# Antibody mutations at a loop-rich site on 4a-hydroxytetrahydrobiopterin dehydratase

A glutamate in a loop between two strands marks the antibody site on 4a-hydroxytetrahydrobiopterin dehydratase from Methanobacteriales. All structures and effects reported here come from computational prediction of the interface, not from measurement.

Target sequence: MSNTKLLNHEKIKKRASELENWTVSENHHLSGVFLFNDLASSMHFAVKVGKIAEEMHHDPDMSIGAGKVELIIFTKDVGGLTDLDFDFAKKVEDIIGLNSKS

Starting antibody Fv: VH: QVQLKQSGPGLVQPGGSLSITCTVSGFSRTDYSVHWVRQSPGKGLEWLGVIWGIRDTRYNTPFTSRLSINKDNSKSQVFFKMNSLQSNDTAIYYCARPDGDDYGGFAYWGQGTLVTVSA VL: DIQMTQSPVILSVSPGERVSFSCRASQSVDTELHWYQQRTNGSPRLLIKYATELESGIPSRFSGSGSGTDFTLSINSVESEDIADYYCQQSDQHPFTFGAGTKLELK

Predicted complex (target, then binder):
């Protein structure tokens, strides 16, 4: 199965359960909010995200502020979520060392 | 309590433009999608496209050159615009959306807008 | 595009009878299949979502079954208010596509 094939509703639910720091919005895109102490830390994280995006040839929308980075990712060519989006999301979780408070 | 209300019927000359406003009420979030579907005797029910909360859009291939969907979250309105109408574009046009986290299965439909294109 | 084929074109039944509507997809849509009722001069009304899930507010006489390519909508005891056109629609991929419909008549 191609990792750029549009996922249906049931498959999205399954892949979403594998993530801790991302929300599925409108069955269409993944949204993540990542918190840091200052702008410098936010920028450092954003650079690491950018390297993942280059390696995967798959780019998020990034919003970078003091203490926060917001990411949105989906596969524009198919109009929604694919395995590539979830793989990206997981790589981002791996570089930050999940800070779960559950 | 979610309701979709469409602007009224239209009469369009060949080559003209169609604009329909779909107003969404009873839903307090701005991260919602709205789909557009038309119904005609020749083609039946036909999906035209969608706009999502982040304003991304996708159009059915035959309409990509002449269809534009936009939204104004502050007024809970979605705007459908189609150009270069011809007689076979005569149809009832609907806005519709799924419930909650559903992707398909449109739980909410507008009342429809009859659009007539004179031959 | 995924083609949705509904049969028969018309169903004529007496009140109280069980009726079934057939919908076939040109390729697998898993369970991404939805059923609508449309009465004269009305908007489509969602009956069944994801092949088998009864939509809130829909009478329990309606049910859906199937997966993959073959789907069935059933009414176990037809009532006069069920006179309508019935449509299936897939949401497995864009563009979403609808069947041509089956008309239900009482006679």
């Amino acid at each position: 199965m191609s990792n750029t094939k549009l996922l249906n509703h049931e498959k999205i639910k399954k892949r979403a359960s594998e993530l801790e720091n991302w929300t599925v919005s409108e069955n269409h895109h993944l949204s993540g909010v990542f918190l840091f102490n200052d702008l410098a830390s936010s920028m450092h994280f954003a650079v690491k995200v950018g390297k993942i995006a280059e390696e995967m040839h798959h780019d998020p929308d990034m919003s970078i502020g003091a203490g926060k980075v917001e990411l949105i990712i989906f596969t524009k060519d198919v109009g929604g979520l694919t395995d590539l989006d979830f793989d990206f999301a997981k790589k981002v979780e791996d570089i930050i060392g999940l800070n779960s408070k559950s | 309590q979610v309701q979709l209300k469409q602007s009224g019927p239209g009469l369009v000359q060949p080559g003209g433009s169609l604009s329909i406003t779909c107003t969404v009420s009873g839903f307090s979030r701005t991260d919602y999608s709205v789909h557009w579907v038309r119904q005609s005797p020749g083609k039946g029910l036909e999906w035209l496209g969608v706009i999502w909360g982040i304003r991304d859009t996708r159009y059915n291939t035959p309409f990509t050159s002449r269809l534009s969907i936009n939204k104004d979250n502050s007024k809970s309105q979605v705007f459908f615009k189609m150009n270069s109408l011809q007689s076979n574009d005569t149809a009832i046009y609907y806005c519709a959306r799924p419930d909650g986290d559903d992707y398909g299965g449109f739980a909410y439909w507008g009342q429809g807008t009859l659009v007539t294109v004179s031959a | 595009d995924i083609q949705m084929t509904q049969s028969p074109v018309i169903l004529s039944v007496s009140p109280g009878e069980r009726v079934s509507f057939s919908c076939r997809a040109s390729q697998s849509v898993d369970t991404e299949l939805h059923w609508y009722q449309q009465r004269t001069n009305g908007s489509p009304r969602l009956l069944i979502k994801y092949a088998t899930e009864l939509e809130s507010g829909i009478p329990s006489r309606f049910s859906g079954s199937g997966s993959g390519t073959d789907f069935t909508l059933s009414i176990n005891s037809v009532e006069s208010e069920d006179i309508a056109d019935y449509y299936c629609q897939q949401s497995d991929q864009h563009p979403f596509t609808f069947g041509a419909g089956t008309k239900l008549e009482l006679k």

Numbering is sequential along each chain. Initially, heavy-chain S33, W52 and G53 meet target E26, while heavy-chain I54, D56 and R58 cover a neighboring surface that includes target H28, F74 and K76. The light chain reaches the start of a helix around target N8 and H9. Each mutant is compared with the reference, the best design up to that point.

## CDR-H2 and its surroundings

Against the starting reference, heavy-chain W52Q + I54S with light-chain E32N likely loses on binding by a wide margin. Heavy-chain W52 originally rests against target E26, H28 and G79, and I54 against target H28, H29, I72 and F74. Light-chain E32 hydrogen-bonds to the target H9 backbone. The mutant cannot be placed reliably, perhaps because polar side chains replace two hydrophobic ones.

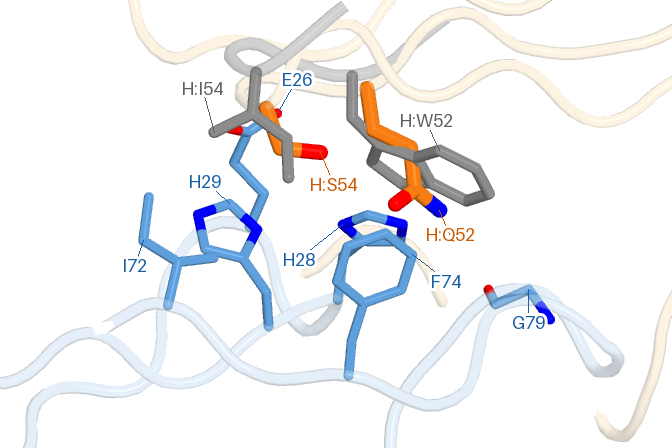
Heavy-chain W52Q + I54S is overlaid on the reference pose near target E26, H28 and F74, with old side chains gray, new ones orange and target residues blue. These views use one predicted model apiece and draw its polar contacts as dashes; a bond that most other predictions lack is treated as absent in the text.

For the binder carrying heavy-chain D56Y + R58Y with light-chain D92E, predicted association is strongly disfavored relative to the reference. The mutations remove the aspartate that forms a salt bridge with target K76 and the arginine that bonds to the target D77 backbone. Light-chain D92 only grazes the target. No dependable pose emerges to distinguish their effects.

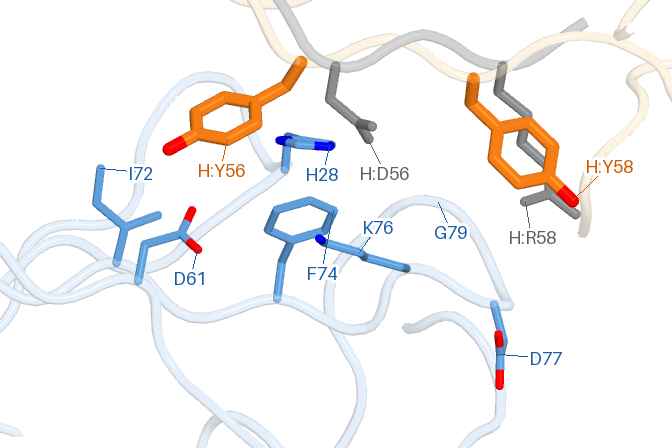
Heavy-chain D56Y + R58Y is shown with target H28, F74, K76 and D77.

Should heavy-chain G53A + D56Y + Y103D be made, recognition is expected to improve. A53 keeps the backbone hydrogen bond to target E26, and D103 still lies against target N27. Y56 gives up the salt bridge and a bond to target H28, but bonds to target D61 and stays against F74 and K76. Heavy-chain R58 and D101 gain bonds to the backbones of target K76 and E26, respectively. This comparison cannot divide the credit, and all three mutations enter the reference.

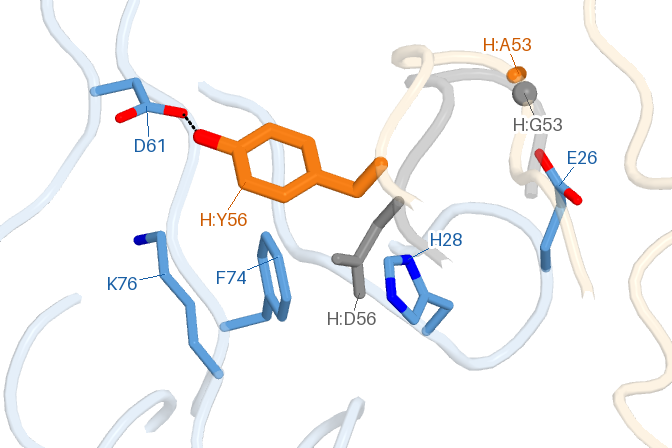
Heavy-chain G53A + D56Y is shown with target E26, D61, F74 and K76.

Carrying heavy-chain W52L + A53R, the binder forms a modelled interaction far weaker than that of the reference. Both original residues adjoin target E26, and the mutant has no reliable placement. Arginine might complement that glutamate in charge, but crowding or loss of the tryptophan ring could outweigh any attraction.

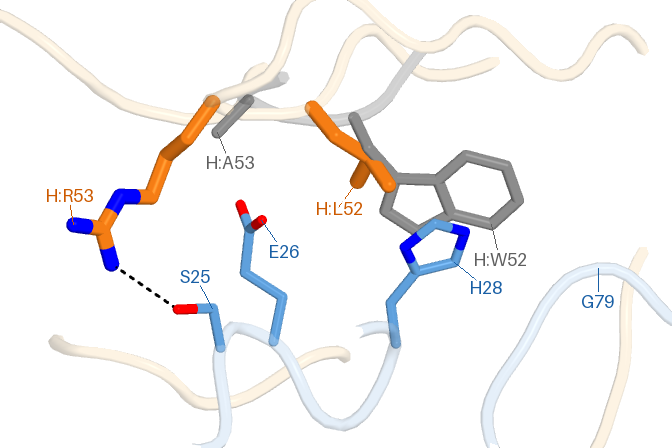
Heavy-chain W52L + A53R appears beside target S25, E26, H28 and G79.

With heavy-chain I54V and light-chain Y50F + D92N in place, the binder is predicted to underperform the reference severely. Valine shortens a side chain that meets target H29, I72 and F74, phenylalanine removes a hydroxyl from the ring against target H9, and asparagine removes a charge near target L6. These modest changes leave the pose uncertain and the cause unresolved.

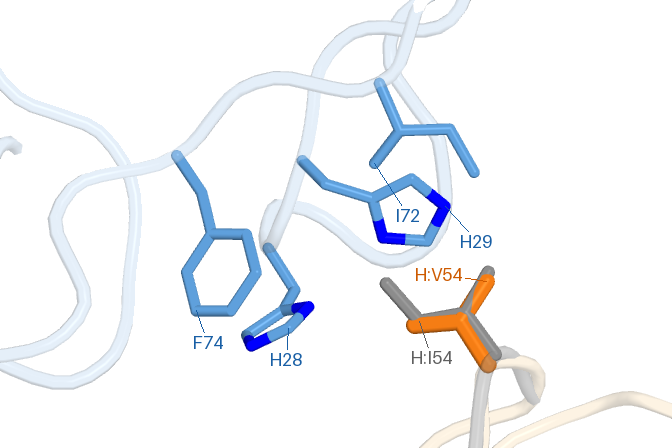
Heavy-chain I54V is shown among target H28, H29, I72 and F74.

The model says heavy-chain D31E + A53D + R58K weakens the interface. E31 gains a hydrogen bond to target S25, but D53 loses the backbone bond to target E26, possibly through charge repulsion. R58 bonds to the backbones of target K76 and D77 and lies along V78 and G79, whereas lysine only brushes D77.

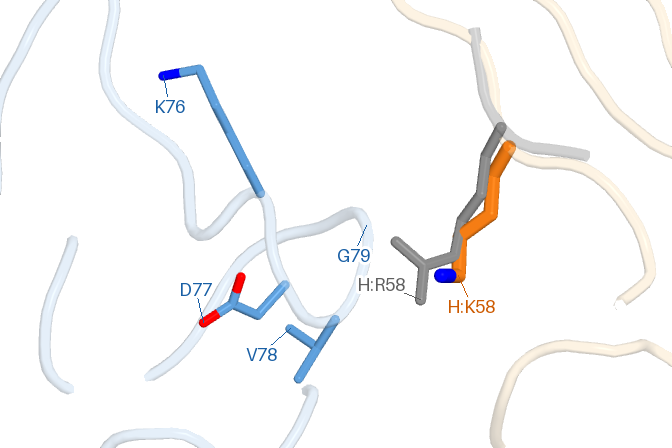
Heavy-chain R58K is shown along target K76, D77, V78 and G79.

## CDR-H1 and the interface periphery

Against the reference, heavy-chain Y32L likely wins on binding. Tyrosine makes only glancing contact with target E26, while leucine settles against it. The smaller, branched side chain may fit the glutamate's aliphatic portion better. The mutation is carried forward.

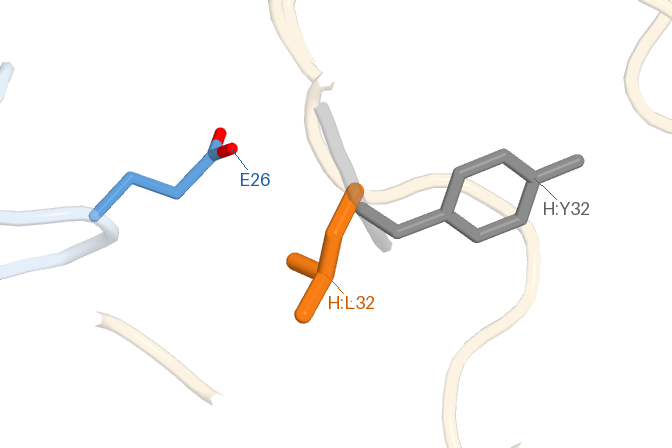
Heavy-chain Y32L appears next to target E26.

For the binder carrying heavy-chain G105L with light-chain E55Q, computed association is favored over the reference. Neither position contacts the target consistently before or after, so contacts do not explain the gain. An indirect effect on loop shape or charge is possible. Both mutations join the reference.

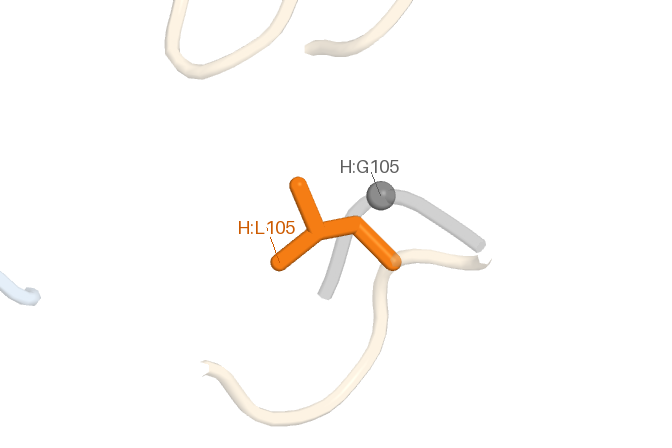
Heavy-chain G105L is shown with no target residue near enough to draw.

Should light-chain T31Y be made, recognition is expected to deteriorate. Threonine lightly touches target H9 and E10, and tyrosine finds no lasting contact. The larger ring appears to add nothing useful at this edge.

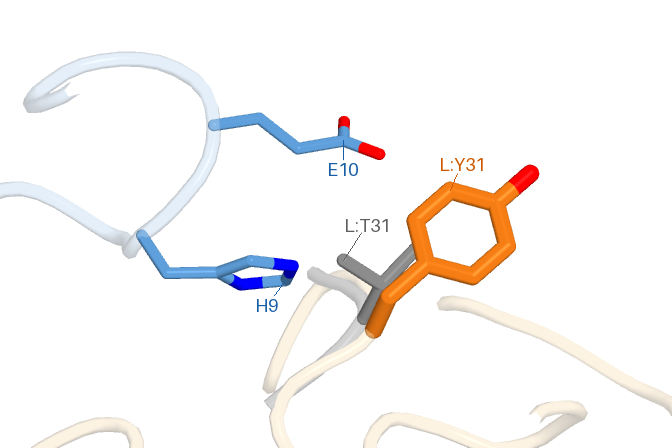
Light-chain T31Y is shown with target H9 and E10.

## Around the target E26 loop

Carrying the heavy-chain reversion D103Y, the binder forms a predicted interaction much weaker than that of the reference. Either residue rests against target N27, but with tyrosine, heavy-chain D101 loses its packing and hydrogen bond with target E26 and its backbone bond with N27. This isolates a benefit of aspartate at 103, which plausibly helps position CDR-H3 against the target loop.

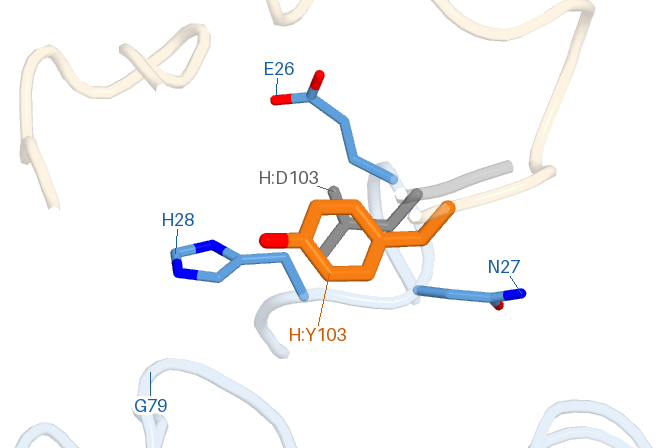
Heavy-chain D103Y appears with target E26, N27, H28 and G79.

With heavy-chain S33M + R58K in place, the binder is computed to fall far below the reference. S33 bonds to target E26 through both backbone and side chain, whereas methionine offers only packing. K58 keeps the bond to target D77 but loses arginine's other contacts. Heavy-chain L32 and D103 also lose their packing. Either mutation could contribute.

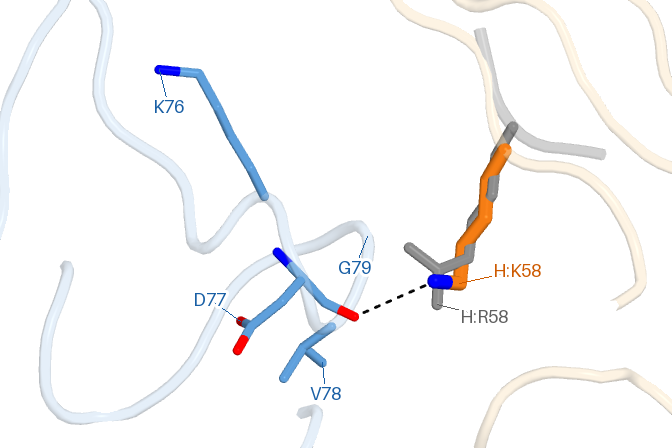
Heavy-chain R58K is shown beside the target loop from K76 to G79.

The model says heavy-chain L32P + A53L greatly weakens the interface. Proline nearly loses the contact that L32 makes with target E26. L53 preserves the backbone bond to that glutamate and adds contact with target H29. Lost packing or an altered CDR-H1 backbone may be responsible, although a cost from bulk at 53 cannot be excluded.

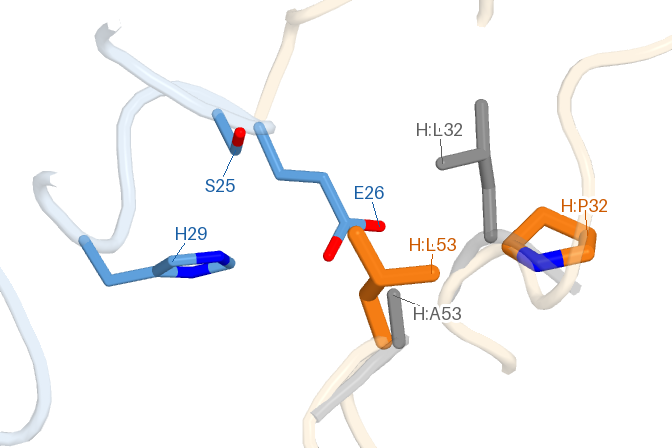
Heavy-chain L32P + A53L is shown with target S25, E26 and H29.

## Target histidines H9 and H28

Against the reference, heavy-chain W52S with light-chain E32S likely loses heavily on binding. The tryptophan lies against target H28, while the glutamate meets target N8 and hydrogen-bonds to both the backbone and side chain of H9. Serines probably lack the reach for these contacts, and no trustworthy pose results.

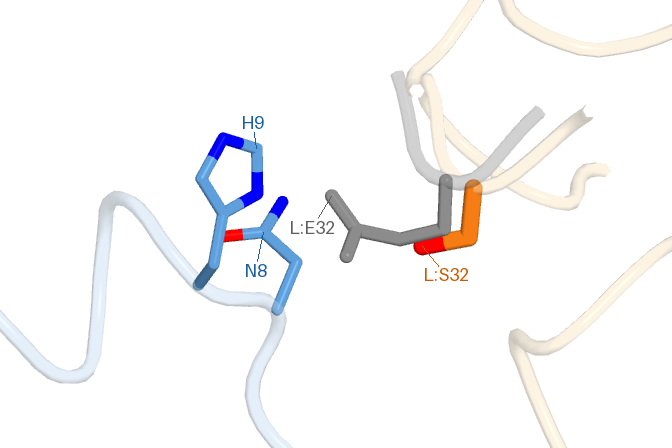
Light-chain E32S appears beside target N8 and H9.

For the binder carrying heavy-chain W52S alone, predicted association is strongly disfavored. Serine loses contact with target H28, and heavy-chain A53 and D101 lose their hydrogen bonds to target E26. The tryptophan therefore seems to support neighboring interactions as well as its own.

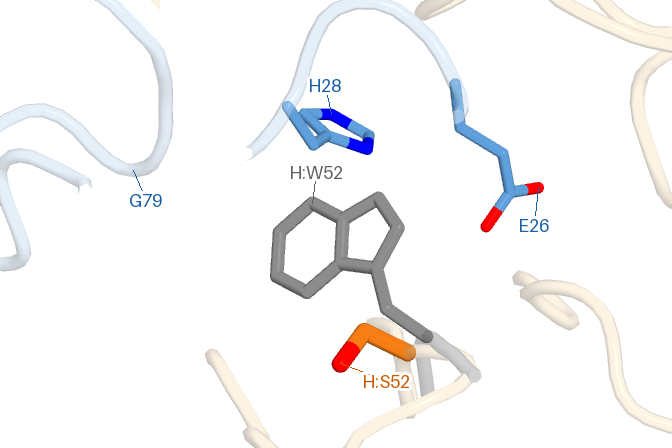
Heavy-chain W52S is shown with target E26, H28 and G79.

Should heavy-chain W52T + Y56P and light-chain D92E be made, recognition is expected to deteriorate sharply. The rings that meet target H28, F74 and K76 are removed, and proline may distort CDR-H2. Light-chain D92 only skims target L6. The mutant's placement is too uncertain to define new contacts.

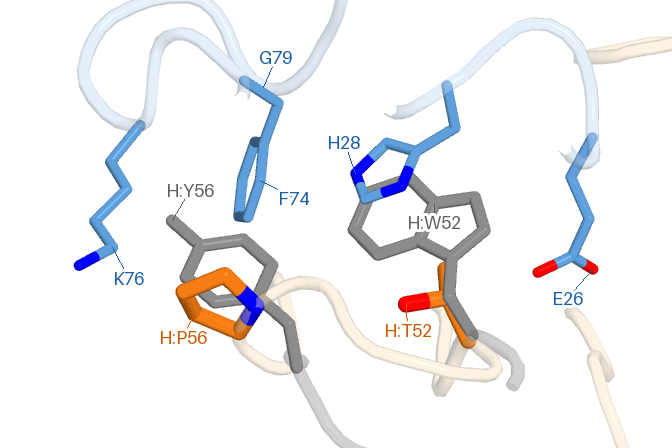
Heavy-chain W52T + Y56P is overlaid on the reference pose near target H28, F74 and K76.

Carrying light-chain Y50L, the binder forms a modelled interaction weaker than that of the reference. Leucine still meets target H9, to which heavy-chain D102 and D103 gain hydrogen bonds. However, heavy-chain S33, R58 and D101 lose bonds to target E26, K76 and N27, respectively. The aromatic ring may favor an alignment that suits the wider interface.

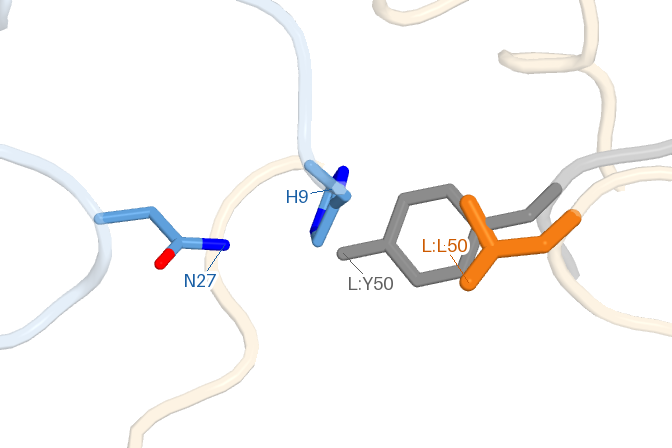
Light-chain Y50L is shown with target H9 and N27.

## The whole interface

The best design combines heavy-chain Y32L + G53A + D56Y + Y103D + G105L with light-chain E55Q. Its interface is confidently modelled, and its predicted binding is far better than that of the starting antibody.

Final sequence: VH: QVQLKQSGPGLVQPGGSLSITCTVSGFSRTDLSVHWVRQSPGKGLEWLGVIWAIRYTRYNTPFTSRLSINKDNSKSQVFFKMNSLQSNDTAIYYCARPDGDDDGLFAYWGQGTLVTVSA VL: DIQMTQSPVILSVSPGERVSFSCRASQSVDTELHWYQQRTNGSPRLLIKYATELQSGIPSRFSGSGSGTDFTLSINSVESEDIADYYCQQSDQHPFTFGAGTKLELK

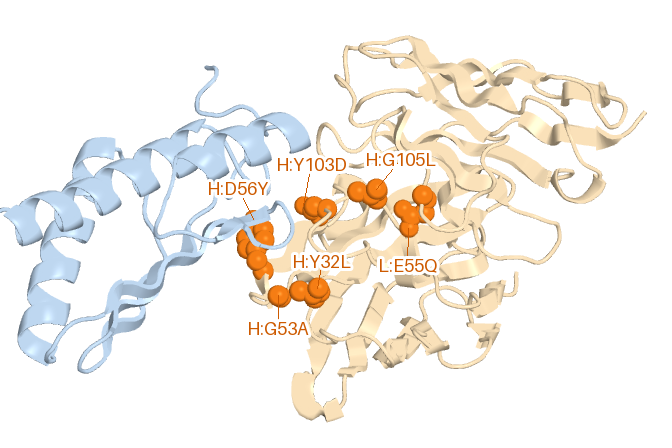
The final complex shows the target in pale blue and the binder in pale orange, with side chains that differ from the start as orange spheres.

The predictions favor a binder that surrounds target E26 and N27 with compact packing and hydrogen bonds. In the heavy chain, this means leucine at 32, serine at 33, a small residue at 53, and aspartates at 101 and 103. Heavy-chain W52 supplies a large ring against target H28, I54 and Y56 supply hydrophobic surface around target F74, and R58 donates bonds to the backbones of target K76 and D77. At target H9, the favored partners are light-chain E32 for hydrogen bonding and Y50 for aromatic packing.

Single mutants support heavy-chain L32, W52 and D103 and light-chain Y50 most directly, while the other preferences rest on contacts and combined mutations. The predictions argue against shrinking heavy-chain W52, placing tyrosine at heavy-chain 103 or light-chain 31, and exchanging light-chain Y50 for leucine. Less conclusively, they also disfavor replacing heavy-chain I54 or R58.